A tyrosine near the start of a helix, with two antibody side chains resting against it, was the landmark of this site on the target, a PadR N-terminal domain-containing transcription regulator from Lactobacillales. The binder was an antibody Fv. Every structure and every change in binding described here was computed, and none was measured.

Target sequence: MNNSQLLKGTLEGCVLAILNTKEVYGYELVYLLRQKGFNQVVGGTIYPLLQKLERQGCVTSIKRPSEDGPDRKYYTLTAKGQQQLAQFDKEWQTLTTIVADLLHTNQEEQE

Starting design: VH: QVQLQQSGTELVMPGASVKMSCKASGYSFKYYEMHWVKQRPGQGLEWIGSIYLLEDGISHNEKFKGKATLTVDESSSTAYMQLSSLTSEDSAVYFCSRYDPDEGFADYWGQGTSVTVSS VL: DIVLTQSPAILSVSPGERVSFSCRASQNIINTVHWYQQRTNESPRLIIKYAKTLASGIPSRFSGSGSGTDFTLSINSVESEDIADYYCQQYYTLPMTFGGGTKLELK

Numbering runs sequentially along each chain rather than following an antibody scheme. The landmark was target Tyr27, met by the heavy-chain CDR-H2 loop. CDR-H1 lay against the target loop from Asp68 to Pro70, while the light chain covered target Gln40 to Pro48.

The first variant, light-chain T32N, replaced a CDR-L1 threonine that sat against target Gly44 and hydrogen-bonded to its backbone. It was predicted to destabilize the complex greatly, and no reliable binding pose emerged. A glycine allows close approach, so the longer asparagine may not have fitted.

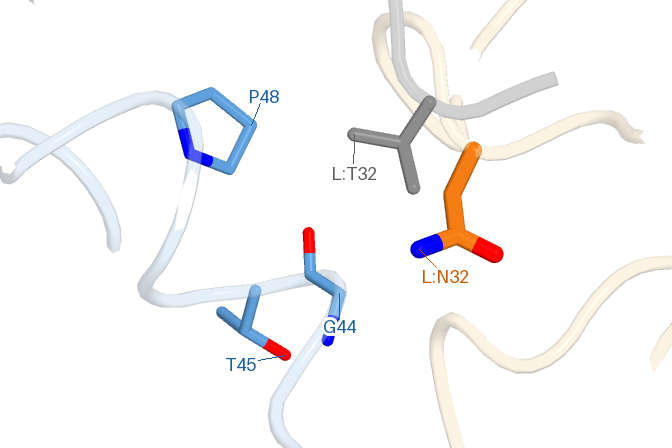
Light-chain T32N is shown beside target Gly44, Thr45 and Pro48, with the old side chain gray, the new one orange and target residues blue. In every panel, a dashed line is a polar contact in that particular model; a bond that most other predictions lack is treated as absent in the text.

Next came heavy-chain D102R + light-chain L94R. The CDR-H3 aspartate had only grazed the target, including Tyr27 and Arg72, whereas the CDR-L3 leucine touched target Gln40 and Val42 and shared a backbone hydrogen bond with Gln40. The pair was far inferior by the score and could not be placed with confidence. Repulsion from target Arg72 or crowding near Gln40 was plausible, but neither edit was tested alone.

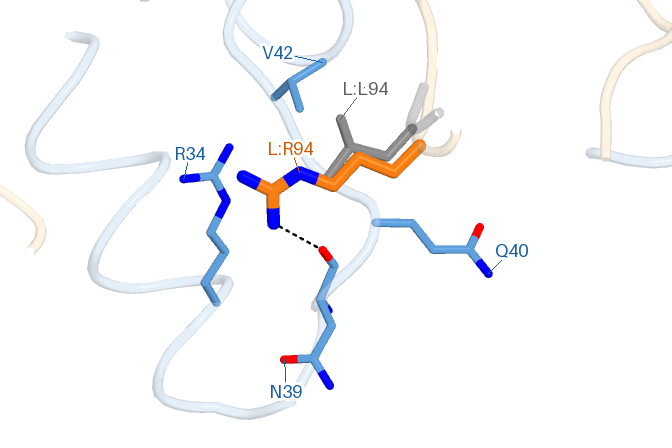
Light-chain L94R is shown with target Arg34, Asn39, Gln40 and Val42.

Heavy-chain S28R + light-chain Q27H + N31R + T93H altered three hydrogen-bonding residues: the serine bonded to the target's Asp68 backbone, the glutamine to its Lys8, and the threonine to its Asn3 and Gln40 backbone. The asparagine brushed target Pro48. Predicted stability was about unchanged, so the starting design stayed. Heavy-chain Arg28 kept the serine's contacts, and heavy-chain Lys30 gained a salt bridge to target Asp68. Light-chain Arg31 bonded to target Gln51, but light-chain His27 lost steady contact and His93 merely leaned on target Gln40. Gains and losses may have cancelled.

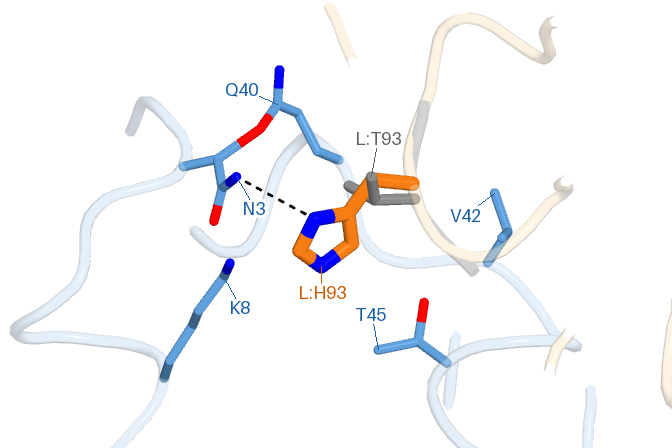
Light-chain T93H is shown with target Asn3, Gln40 and Val42.

In heavy-chain E103K + light-chain I30V, the CDR-H3 glutamate had rested on target Tyr47, and the isoleucine had scarcely reached target Pro48. This variant was predicted to stabilize the complex and became the best design so far. The new residues made the same contacts as the old, leaving the gain unexplained.

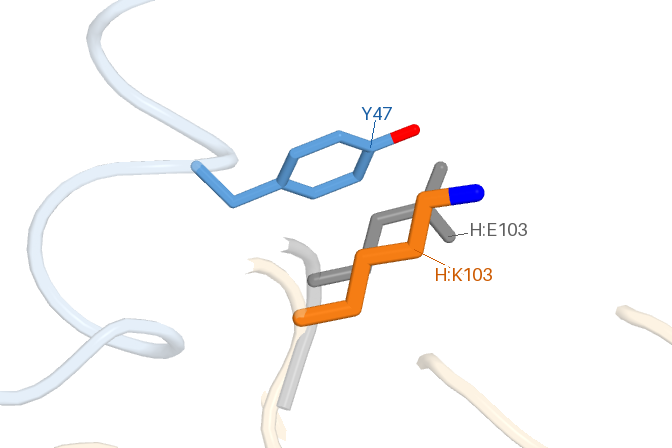
Heavy-chain E103K is shown beside target Tyr47.

On that background, heavy-chain L54I + light-chain Y92L changed a leucine that skimmed target Tyr25 and Arg72, and a CDR-L3 tyrosine that lay against target Thr45 and bonded to it through its own backbone. The result was far inferior by the score, with no dependable pose. The tyrosine ring may have supported that backbone bond, though the heavy-chain edit could also have contributed.

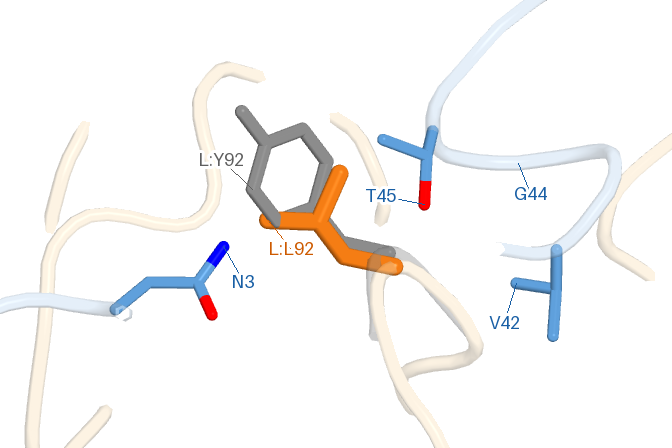
Light-chain Y92L is shown with target Val42, Gly44 and Thr45.

Light-chain T93I replaced the threonine bonded to the backbone of target Gln40. It proved superior by the score and was carried forward. The isoleucine nestled against Gln40, light-chain Tyr92 gained a backbone-to-backbone bond with target Thr45, and light-chain Gln27 bonded to target Ser4. Isoleucine keeps threonine's branching while adding nonpolar surface, which perhaps seated the loop better.

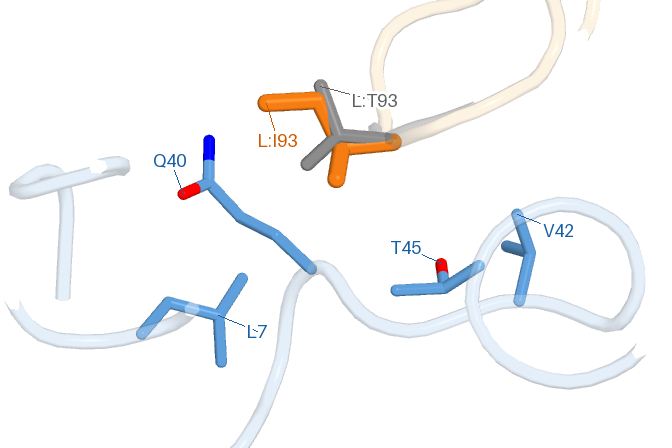
Light-chain T93I is shown with target Leu7, Gln40, Val42 and Thr45.

Light-chain Y92T then changed only the tyrosine that lay on target Thr45 and held it through backbone bonds. A large destabilization was predicted, and the antibody had no convincing placement. Threonine, like leucine earlier, offered the same backbone atoms, suggesting that the ring was needed to pack or to position them.

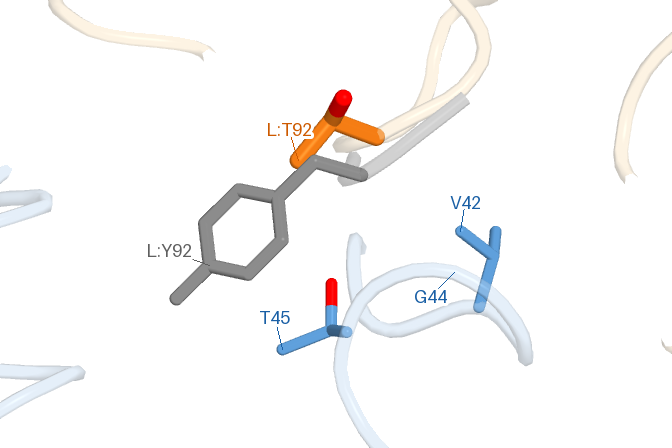
Light-chain Y92T is shown with target Val42, Gly44 and Thr45.

Heavy-chain Y31T replaced a CDR-H1 tyrosine that spread across target Ser66, Asp68, Gly69, Pro70 and Arg72 and hydrogen-bonded to Asp68. The variant was inferior by the score. Threonine touched only Asp68, without the bond, and was probably too small to cover this loop.

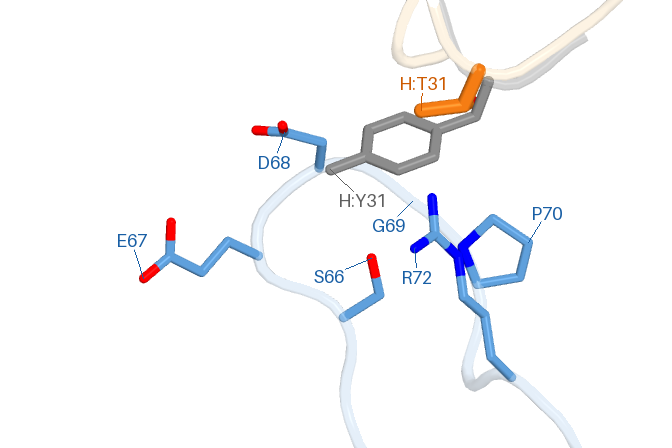
Heavy-chain Y31T is shown with target Ser66 through Pro70 and Arg72.

Heavy-chain Y31D exchanged the same loop-covering tyrosine for an acid. It was predicted to destabilize the complex, although the aspartate touched target Gly69 and Pro70, bonded to the Gly69 backbone and formed a salt bridge with target Arg72. Both replacements suggested that broad aromatic coverage mattered here. New polar contacts must also repay the cost of shedding water.

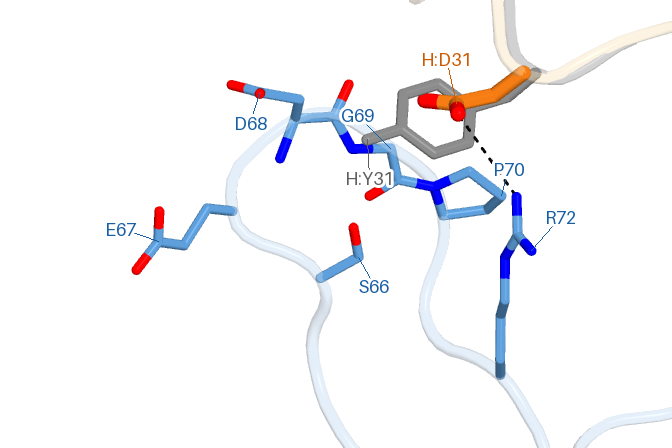
Heavy-chain Y31D is shown with target Asp68, Gly69, Pro70 and Arg72.

Heavy-chain Y52W + light-chain Y91N altered tyrosines resting on target Tyr27 and Val42, respectively. By the score, this was inferior to the best design so far. Tryptophan still met Tyr27, but asparagine hardly reached Val42, and light-chain Tyr92 lost its backbone-to-backbone bond with target Thr45. That pointed toward the light-chain edit without isolating it.

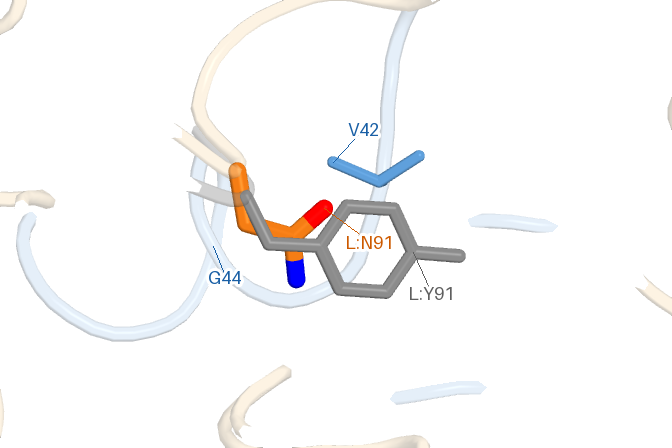
Light-chain Y91N is shown with target Val42 and Gly44.

In heavy-chain Y32S + light-chain Y91R, the first tyrosine had only glancing contact with target Pro70, while the second was the partner of target Val42. The edits were predicted to destabilize the complex severely, leaving no trustworthy pose. A charge beside nonpolar valine may have been costly, as may the loss of the heavy-chain ring.

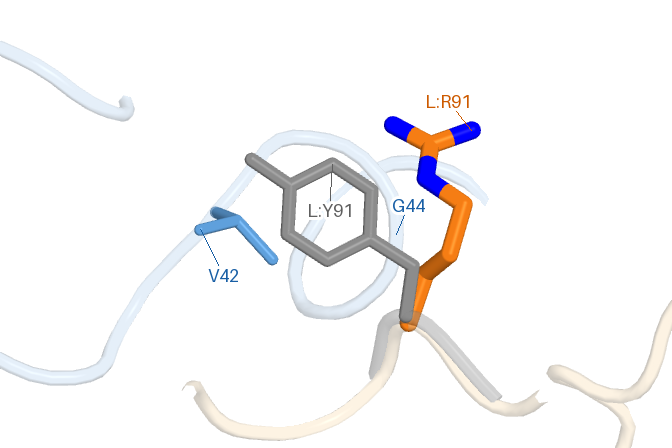
Light-chain Y91R, laid onto the earlier design's pose, is shown with target Val42 and Gly44.

Light-chain I93P replaced the isoleucine lying against target Gln40. It was far inferior by the score, and its placement was uncertain. Proline restricts the backbone and lacks an amide hydrogen, so it probably distorted a stretch in which both neighbors made backbone bonds to the target.

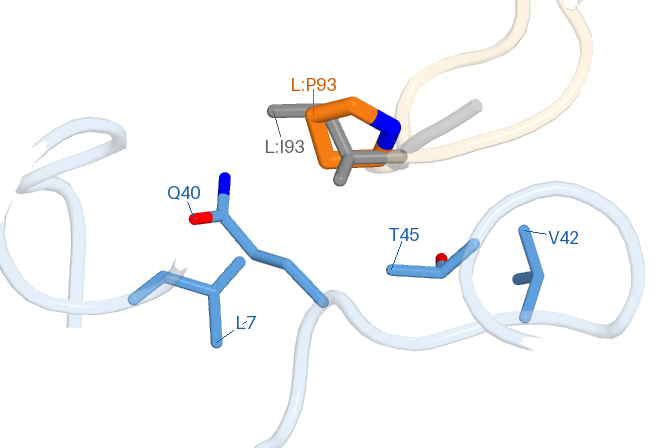
Light-chain I93P, laid onto the earlier design's pose, is shown with target Gln40, Val42 and Thr45.

Light-chain L94A shortened the leucine that touched target Gln40 and Val42 and bonded to Gln40 through its backbone. The variant was level by the score and was not kept. Alanine lost the packing but retained the bonds, while heavy-chain Asp102 gained a salt bridge with target Arg72. The backbone seemed to matter more here than the leucine side chain.

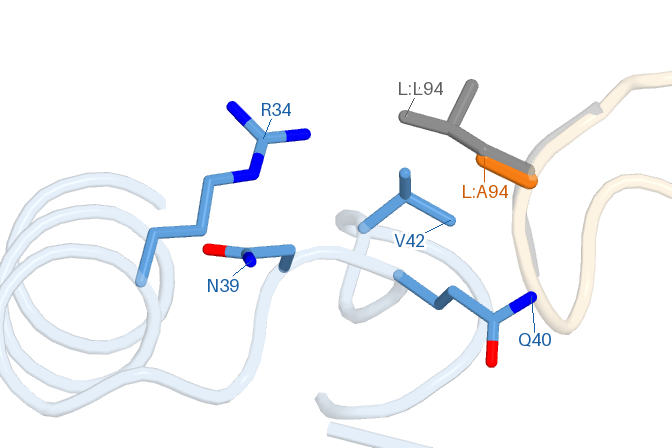
Light-chain L94A is shown with target Arg34, Asn39, Gln40 and Val42.

Heavy-chain Y52L + P101L + light-chain T32V + Y91K changed two residues resting on target Tyr27, the threonine bonded to target Gly44, and the tyrosine on target Val42. Strong destabilization was predicted, with no reliable pose to inspect. Valine lacks threonine's hydroxyl, and lysine would bring charge toward Val42, but the blame could not be divided.

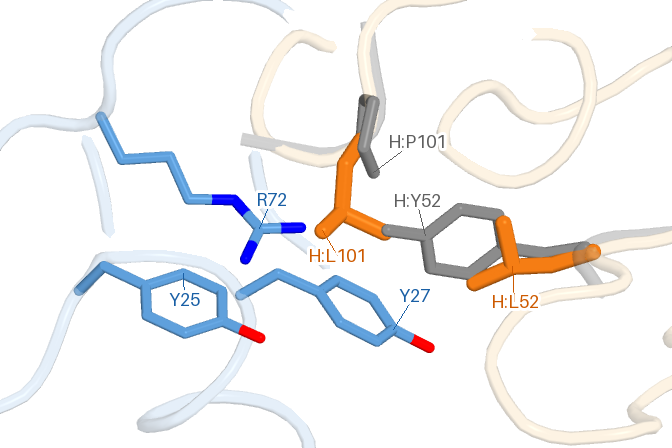
Heavy-chain Y52L + P101L, laid onto the earlier design's pose, is shown with target Tyr25, Tyr27 and Arg72.

Heavy-chain E55Y + light-chain M96S replaced a CDR-H2 glutamate lying against target Tyr27 and Tyr31, and a methionine without lasting target contact. Superior by the score, it became the best design so far. The new tyrosine kept both contacts and added packing and a hydrogen bond with target Tyr25, while the serine made no steady contact. A ring plausibly suited this aromatic cluster, although an indirect effect of the serine remained possible.

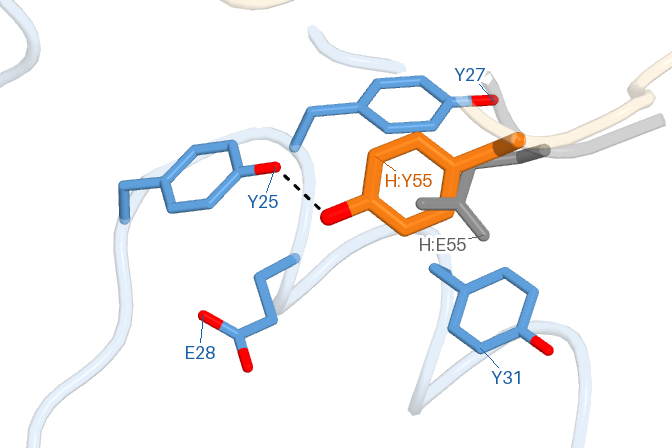
Heavy-chain E55Y is shown with target Tyr25, Tyr27, Glu28 and Tyr31.

In heavy-chain F29I + Y52E + L54E + G57L, the tyrosine had rested on target Tyr27, the leucine had grazed target Tyr25 and Arg72, and the other two had no steady target contact. The combination was predicted to stabilize the complex and was kept. Heavy-chain Glu54 formed a salt bridge with target Arg72, while heavy-chain Glu52, Leu57 and Glu33 gathered around target Tyr27, Glu33 with a hydrogen bond. Heavy-chain Ile29 stayed out of contact, and Pro101 shifted from target Tyr27 to Pro70. Charge pairing and a fuller enclosure of Tyr27 may together have outweighed hydrogen bonds lost by heavy-chain Ser28 and light-chain Gln27.

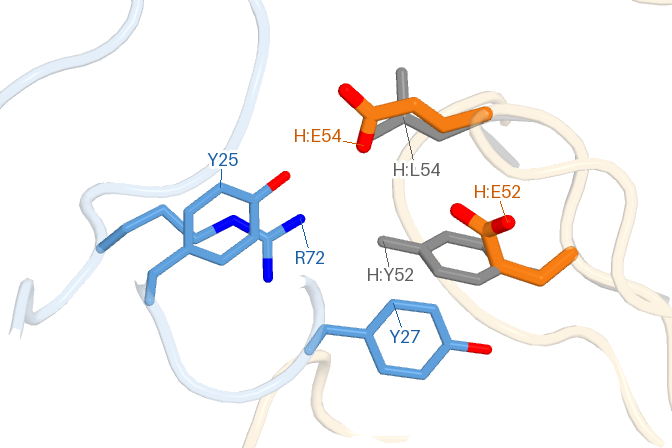
Heavy-chain Y52E + L54E is shown with target Tyr25, Tyr27 and Arg72.

That variant was the overall best, far superior to the start by the score and with a confidently modelled interface. It carried heavy-chain F29I + Y52E + L54E + E55Y + G57L + E103K and light-chain I30V + T93I + M96S.

Final design: VH: QVQLQQSGTELVMPGASVKMSCKASGYSIKYYEMHWVKQRPGQGLEWIGSIELEYDLISHNEKFKGKATLTVDESSSTAYMQLSSLTSEDSAVYFCSRYDPDKGFADYWGQGTSVTVSS VL: DIVLTQSPAILSVSPGERVSFSCRASQNIVNTVHWYQQRTNESPRLIIKYAKTLASGIPSRFSGSGSGTDFTLSINSVESEDIADYYCQQYYILPSTFGGGTKLELK

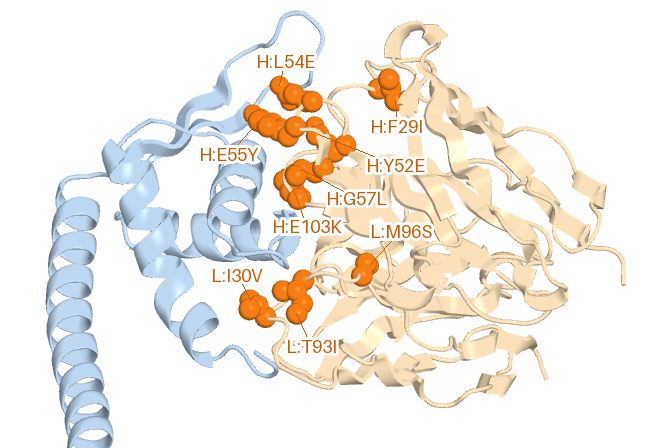
The whole final complex is shown with the target pale blue, the binder pale orange and side chains that differ from the start as orange spheres.

On the heavy chain, the predictions favored Tyr31 across the target's Asp68 to Pro70 loop, where smaller polar residues fell short. They also favored an aromatic at heavy-chain position 55, a leucine at 57 and an acid at 52 around target Tyr27, an acid at 54 facing target Arg72, and a lysine at 103 on target Tyr47, though each arrived alongside other edits.

On the light chain, they favored a small hydroxyl-bearing Thr32 at target Gly44, the rings of Tyr91 and Tyr92 on target Val42 and Thr45, and a branched nonpolar residue at position 93. Position 94 tolerated alanine, with its backbone bonds to target Gln40 intact. The predictions argued against asparagine at light-chain position 32, proline at 93 and loss of the ring at 92, and, less certainly, against asparagine or a positive charge at 91 and arginine at 94.